# Mutating an antibody Fv against an Enterococcus mundtii thioredoxin domain-containing protein

The starting design is an antibody Fv that sits across helices, loops and a strand of a thioredoxin domain-containing protein from Enterococcus mundtii. All structures and outcomes here come from a structural model, so they are plausible predictions that no experiment has checked.

Target sequence, possibly a single domain: MVYIGRPTCPDCHEFEPVLRDVLNDASEKIFYYNTDEARKIDSKKLDDIAENLSIDAVPTLIKISDGEVIYKKSGKQTKASILEFLHFGDNGKEHESG

Starting design: VH: QVQLQQPGAELVKPGASVKVSCKASGYTFTMTYVYWVKQRPGQGLEWIGRIYPSSGNTNYNQKFKGKATLTVDKSSSTAYMQLSSLTSEDSAVYYCAIKLVFEEPDMDYWGQGTSVTVSS VL: DIVMTQSQKFMSTSVGDRVSVTCKASQNVGNSLAWYQQKPGQSPKALIKSATNRYSGVPDRFTGSGSGTDFTLTISNVQSEDLAEYFCQQRYGLPFTFGAGTKLELK

Here is the predicted structure of the unmutated complex.
Amino acid sequence: MVYIGRPTCPDCHEFEPVLRDVLNDASEKIFYYNTDEARKIDSKKLDDIAENLSIDAVPTLIKISDGEVIYKKSGKQTKASILEFLHFGDNGKEHESG
Amino acid sequence: QVQLQQPGAELVKPGASVKVSCKASGYTFTMTYVYWVKQRPGQGLEWIGRIYPSSGNTNYNQKFKGKATLTVDKSSSTAYMQLSSLTSEDSAVYYCAIKLVFEEPDMDYWGQGTSVTVSS
Amino acid sequence: DIVMTQSQKFMSTSVGDRVSVTCKASQNVGNSLAWYQQKPGQSPKALIKSATNRYSGVPDRFTGSGSGTDFTLTISNVQSEDLAEYFCQQRYGLPFTFGAGTKLELK
């Protein structure tokens, strides 16, 4: 799971406390992709990642499997939306066992 | 202020080539893709391709391979699209565009368009 | 190529109305959908990205909804300046294809 954001983004500042609370309550971790730092390191790589993964907003949450984005939430999200994102794909395991 | 300046019109003969310019200002030209889009009346919008100015790397819609060639001149902050072997099907308005995703505010900005008319 | 279908080429409306422009993708594109407005003689103007997120300066009467294959642009309280052509674009996979457009006309 990846959180894509930047320190210079007002929406990210509003979103991050909500995300942190949900992740702590669920005992989940997420990788932070800081686009301000990525711009300093390699601008083309940042822009290629955005194009290849269809990222056109920050903040953004993505799930990646085998190099592909399998689920994406763009912009600020509610606690309910973040919870739905965290559990995406769990139903596949439950369906297989049931 | 972001600007993408294109010539308003080009009149060309069948079989010839034309090179459409897109002069950029108000942002860092080398740090975002430039896109090209074709619009014919009644045909909607067709994505032609993109170029990353710092590397010159391109991606084309397969439909436009061999028809369109995308280049840049970094020193003048100008992107170019060359259309070859022109036919009446190439008569259209052609736009250049950029997308700024990681800026505040973000934007999707289009040039004014160049009307290419192929006539004999 | 992903085919984007806007089934209505024309829609008639009146100032103050609520209208919905639809767009269907030939495969799941997630939320990777943009909406554009184009007035006669002008270049397209981006309205919505990521299916629901307005670009800066776009009035909140423009609302995007949908995900996967079915998407809607809704214009509440239509103004005379909203009479234009509307295009969807998928941003999921190259080439980034557009719908054929829906022209919003005054009754």

HC and LC mark the antibody's heavy and light chains, and residues without either label belong to the target. Numbering is sequential along each chain rather than following an antibody scheme.

HC CDR-H1 and CDR-H2 lie along the helical stretch from S43 to E51, with HC Y35, HC R50 and HC K99 converging on E51. CDR-H3 lays HC F102 against a largely nonpolar patch and reaches R6 with HC E104. The LC meets the loop carrying S54 and D56 and the strand carrying K72 and S74. Each candidate is built from the best design so far and compared with it.

## HC E104F

HC E104, in CDR-H3, forms a salt bridge with R6 and rests against P10. Phenylalanine here is predicted to destabilize the complex severely.

The model cannot place this candidate reliably, so its contacts are unknown. A ring could in principle stack on proline, but it cannot replace a carboxylate paired with arginine, and that loss is the likely cost.

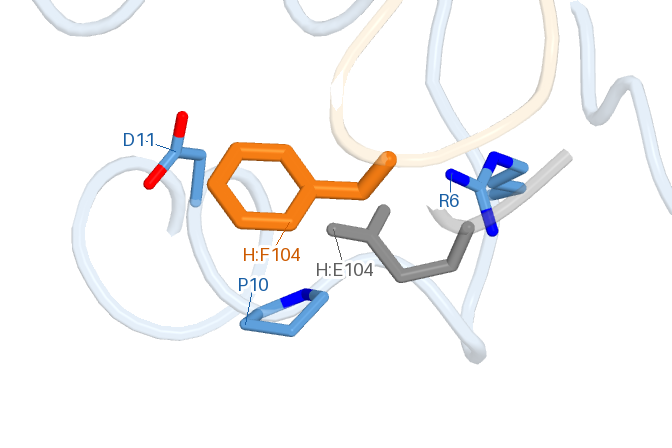
HC E104F near R6, P10 and D11, with the old side chain in gray, the new one in orange and target residues in blue. Dashes in these pictures mark polar contacts in a single prediction; the text follows the consensus of the predictions, so the two can differ.

## HC F102L and LC N31F

HC F102 nestles against T35, L46, A50 and V58, while LC N31, in CDR-L1, hydrogen bonds to K72 and S74. With both mutations, predicted affinity is far lower.

No dependable binding geometry emerges. Leucine may fill the nonpolar patch less completely, and phenylalanine cannot make the asparagine's side-chain hydrogen bonds. Either change could be responsible.

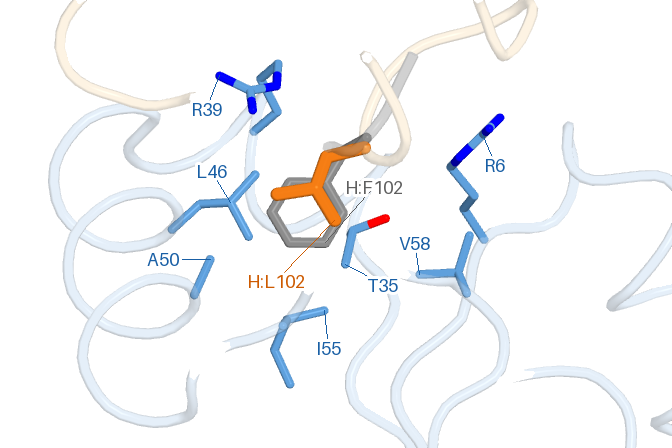
HC F102L among T35, L46, A50, I55 and V58.

## HC M31W

HC M31, in CDR-H1, leans on R39. Swapping it for tryptophan lowers predicted affinity sharply.

The resulting complex is too uncertain to read contacts from. Tryptophan often stacks well on arginine, but a rigid double ring may not fit where a flexible methionine does.

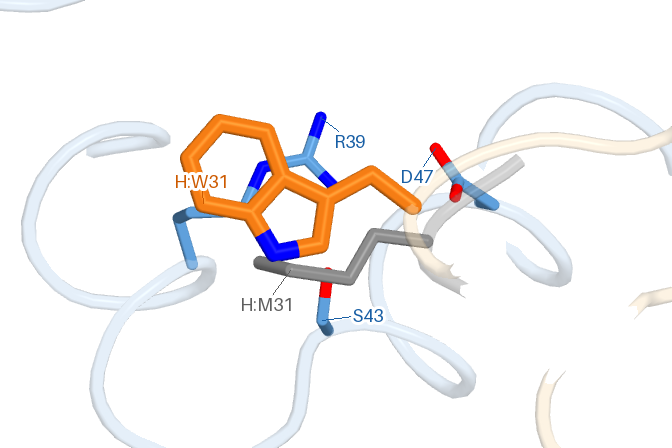
HC M31W beside R39, S43 and D47.

## HC F102I and HC E104D

This candidate changes both the CDR-H3 ring on the nonpolar patch and the glutamate paired with R6. The pair is predicted to destabilize the complex greatly.

Again the placement is unreliable. Both swaps preserve chemical class but alter shape: isoleucine is smaller and branches near the backbone, and aspartate has less reach. Size may matter as well as hydrophobicity and charge, though the two effects cannot be separated.

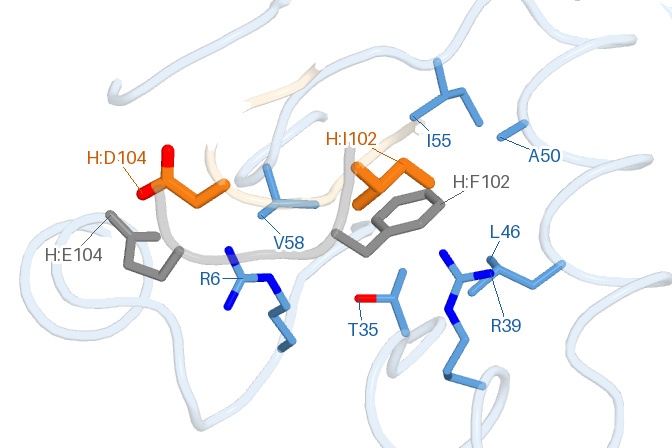
HC F102I and HC E104D, with R6, T35, L46, A50 and V58 among the target residues drawn.

## HC R50K and LC R91L

HC R50, in CDR-H2, lies against E51 and forms a salt bridge with it. LC R91, in CDR-L3, pairs with D56 and makes a backbone hydrogen bond to S54. Predicted affinity falls a long way when both are replaced.

The model finds no convincing arrangement. Lysine keeps the charge but lacks arginine's broad hydrogen-bonding head, and leucine offers D56 no countercharge, so both acidic sites may be less well served.

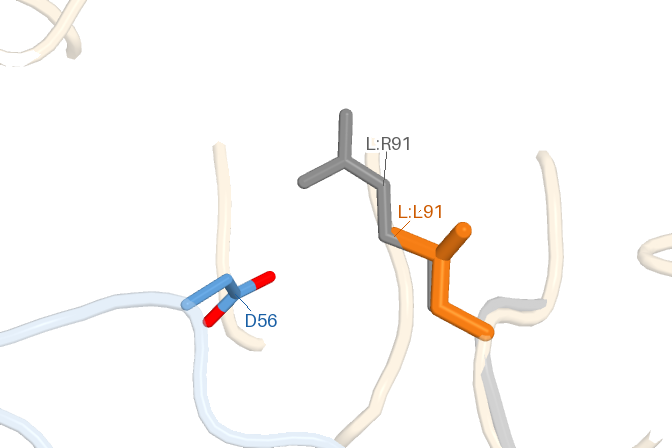
LC R91L near D56, with the candidate overlaid on the earlier design's pose.

## HC S55Q and LC F96Y

HC S55, in CDR-H2, touches K44, and LC F96, in CDR-L3, only grazes E51. Together the mutations are predicted to stabilize the complex, and this candidate becomes the best design so far.

HC Q55 still rests on K44, while LC Y96 now sits against E51 and hydrogen bonds to it. Adding a hydroxyl gives the carboxylate another donor while preserving the ring. That is an appealing explanation, but the glutamine may contribute too.

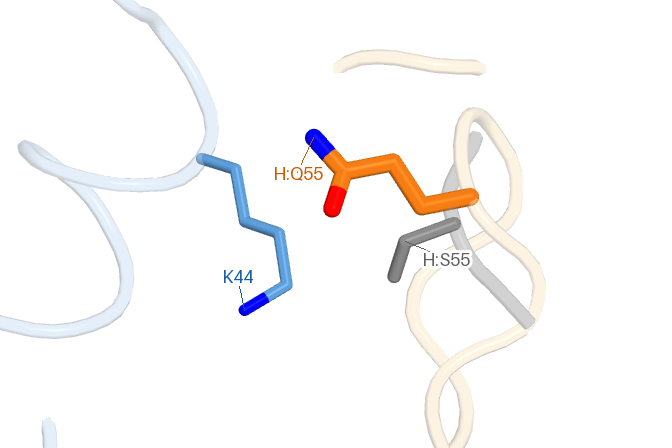
HC S55Q next to K44.

## LC N31Q and LC S32R

These CDR-L1 neighbors both hydrogen bond to K72, and LC N31 also bonds to S74. Predicted affinity for the double mutant is much lower, so neither change is kept.

Its position on the target is unresolved. Glutamine may overshoot the asparagine's partners, and arginine would bring bulk and positive charge close to K72.

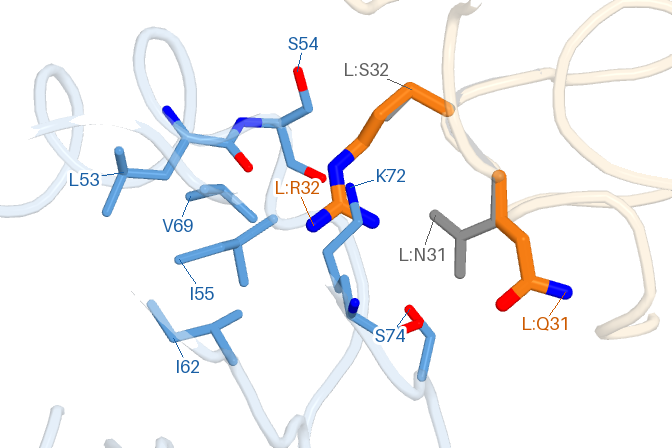
LC N31Q and LC S32R near S54, K72 and S74, with the candidate overlaid on the earlier design's pose.

## LC N53L

LC N53, in CDR-L2, hydrogen bonds to the backbone of S74. Leucine gives a higher predicted affinity and is carried forward into the best design so far.

LC L53 trades that bond for close contact with S74, and elsewhere HC F102 picks up I55. An exposed hydrogen bond competes with water and can be worth little, so a well-fitting nonpolar side chain may offer more. Slight resettling of the interface could also help.

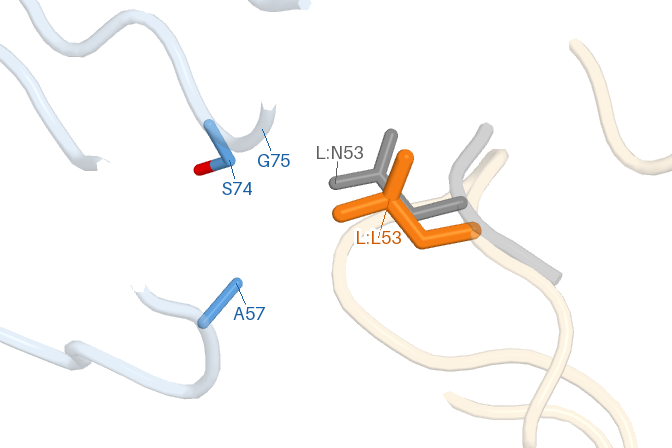
LC N53L alongside A57, S74 and G75.

## LC N28S

LC N28, in CDR-L1, just brushes H95 near the target's C terminus. Serine leaves predicted affinity essentially unchanged and is not adopted.

LC S28 has no lasting contact with the target. The original contact probably contributes little.

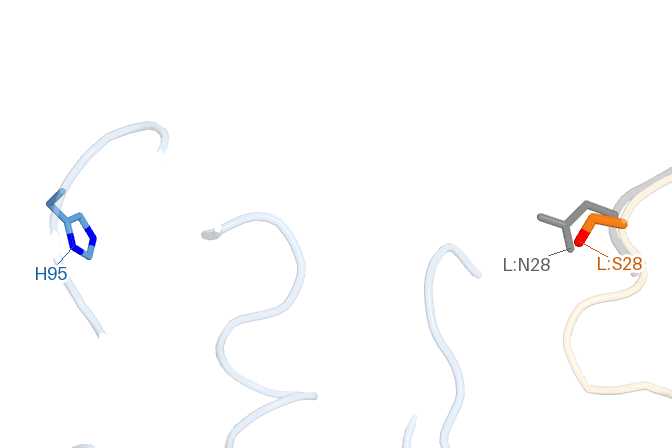
LC N28S near H95.

## LC N31W and LC S32E

The small polar pair that hydrogen bonds to K72 and S74 becomes an aromatic and an acid. This is predicted to destabilize the complex heavily.

LC W31 lies against Y71 and K72, without the old hydrogen bonds. LC E32 touches S54 and forms a salt bridge with K72, but also comes close to D56. Repulsion there and the lost bonds plausibly outweigh the new contacts.

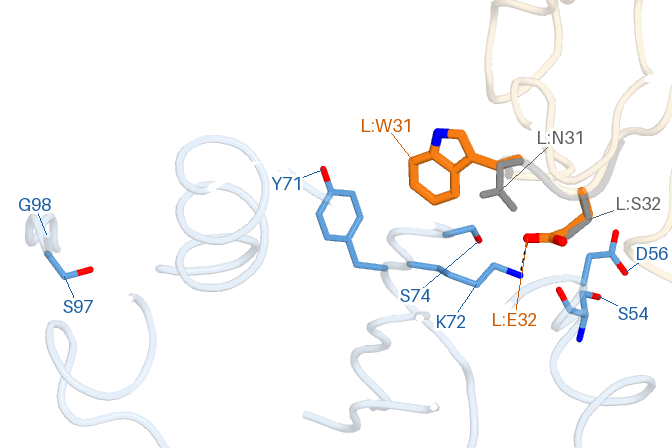
LC N31W and LC S32E with S54, D56, Y71, K72 and S74.

## LC S50D and LC Y92M

In the best design so far, LC S50 in CDR-L2 only skims D56, A57 and S74. LC Y92, in CDR-L3, makes a backbone hydrogen bond to S54. Predicted affinity is lower with the two mutations.

LC M92 keeps the backbone bond. LC D50 gains a salt bridge with K72 and a hydrogen bond to S74, but it too puts negative charge beside D56. Elsewhere, HC Y35 sits less snugly against E51 and HC F102 loses I55. Charge repulsion is a reasonable suspect, though removing the tyrosine ring may also matter.

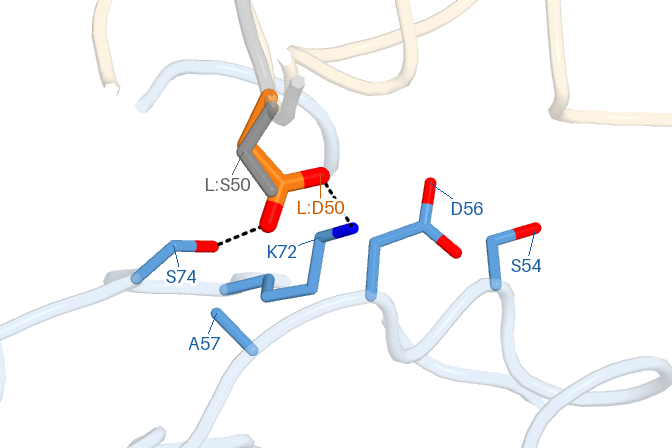
LC S50D among S54, D56, A57, K72 and S74.

## HC Y52S and LC T52N

HC Y52, in CDR-H2, lies against K44 and D47, hydrogen bonding to D47 and to the backbone of S43 and K44. LC T52, in CDR-L2, has no consistent partner on the target. The combination brings a steep drop in predicted affinity.

The model gives no trustworthy complex. Serine retains a hydroxyl but lacks the ring that covers the helix and holds that hydroxyl out, making it the likelier cause, although it is not tested alone.

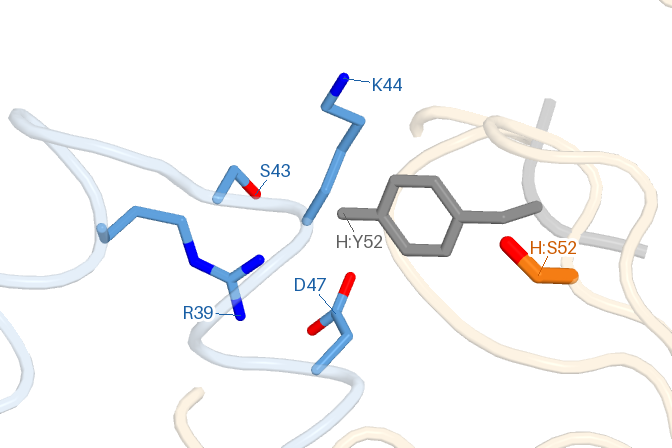
HC Y52S facing R39, S43, K44 and D47.

## HC Y35W

HC Y35, assigned here to CDR-H1, touches E51 and hydrogen bonds to it. Tryptophan is predicted to destabilize the complex.

HC W35 makes no sustained target contact. A few contacts appear elsewhere, including HC M31 with R39 and LC K49 with A57, but the HC K99 salt bridge to D56 and the LC R91 backbone bond to S54 disappear. The larger ring probably cannot present a donor where the tyrosine hydroxyl sits, and may displace its neighbors.

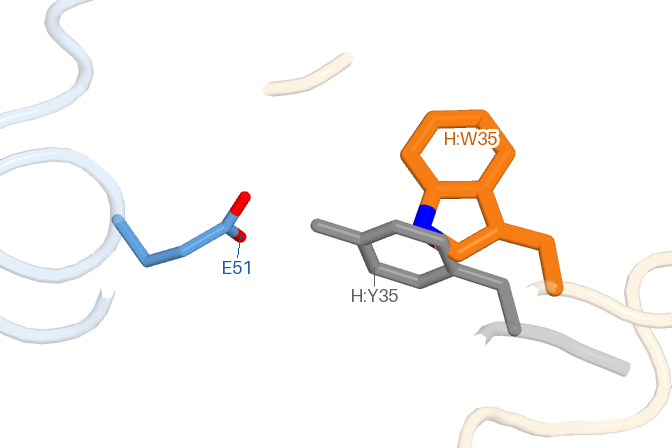
HC Y35W beside E51.

## LC K49R and LC Y96P

LC K49, a framework residue, rests on D56 and hydrogen bonds to its backbone. LC Y96 supplies a hydrogen bond and ring contact to E51. Replacing both leaves predicted affinity far lower.

The docking is too doubtful to interpret. Proline removes the ring and hydroxyl and may distort CDR-L3, while arginine may not fit the lysine's position.

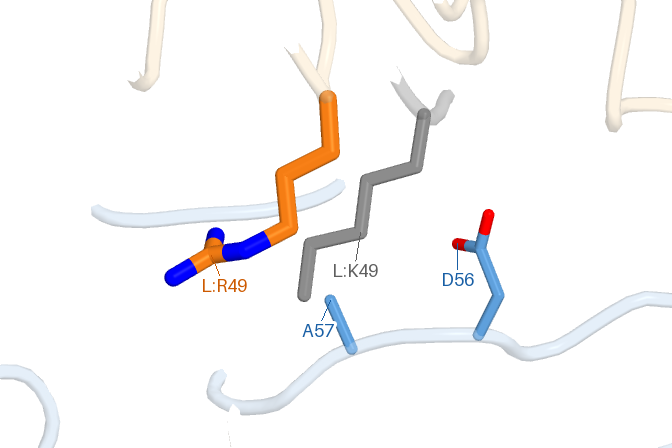
LC K49R near D56 and A57.

## LC L53P

LC L53 sits against S74. With proline in its place, predicted affinity is lower.

LC P53 still touches S74. However, LC K49 loses its bond to the D56 backbone and LC Y96 loosens against E51, despite new contacts of HC K99 with D56 and LC K49 with A57. Nonpolar character alone seems insufficient here, perhaps because proline constrains CDR-L2 and shifts the LC.

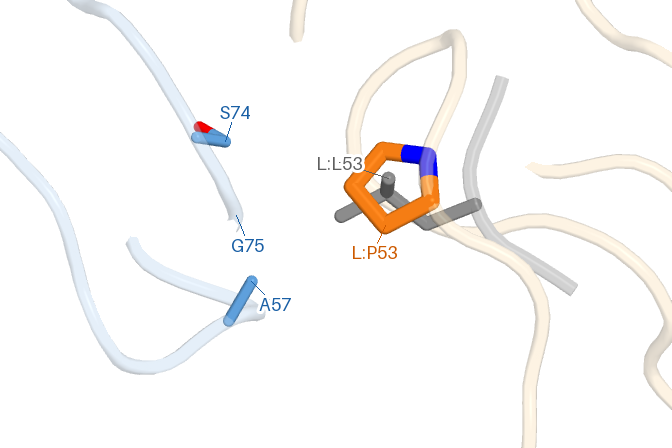
LC L53P by A57, S74 and G75.

## The final design and what the target wants

The best design overall carries HC S55Q, LC F96Y and LC N53L. Its predicted affinity is far higher than the starting design's, and its interface is modelled with confidence.

Final design: VH: QVQLQQPGAELVKPGASVKVSCKASGYTFTMTYVYWVKQRPGQGLEWIGRIYPSQGNTNYNQKFKGKATLTVDKSSSTAYMQLSSLTSEDSAVYYCAIKLVFEEPDMDYWGQGTSVTVSS VL: DIVMTQSQKFMSTSVGDRVSVTCKASQNVGNSLAWYQQKPGQSPKALIKSATLRYSGVPDRFTGSGSGTDFTLTISNVQSEDLAEYFCQQRYGLPYTFGAGTKLELK

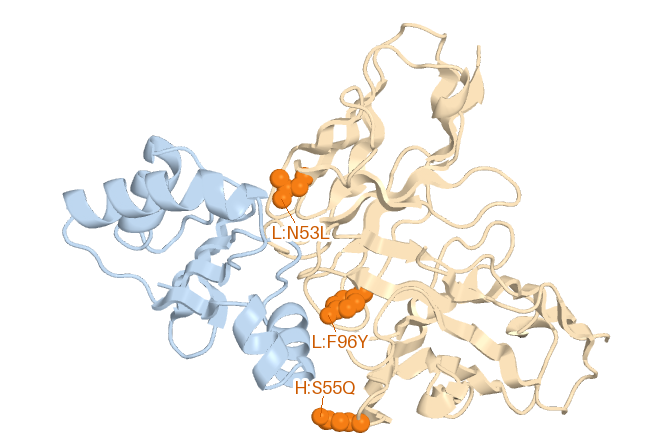
The final complex, with the target in pale blue, the binder in pale orange and the side chains that differ from the start as orange spheres.

The predictions favor surrounding the target's acidic residues with positive charges and well-placed donors. E51 takes salt bridges from HC R50 and HC K99 and hydrogen bonds from HC Y35 and LC Y96. D56 is served by HC K99, LC R91 and LC K49. Along the helix, HC Y33 and HC Y52 provide rings and hydroxyls for D47 and D48.

In CDR-H3, they favor phenylalanine at HC 102 for the patch of T35, L46, A50, I55 and V58, and glutamate at HC 104 for R6. Along the strand, they favor small polar side chains at LC 31 and LC 32 for K72 and S74, with leucine at LC 53. LC 28 appears to matter little.

The model argues against tryptophan at HC 31 or HC 35, phenylalanine at HC 104 and proline at LC 53. It also suggests avoiding smaller residues at HC 52 or HC 102, and acids at LC 32 or LC 50, which reach K72 but crowd D56. Those cautions, like the preferences at HC 50, LC 31, LC 49, LC 91 and LC 96, rest on paired mutations and are less certain position by position.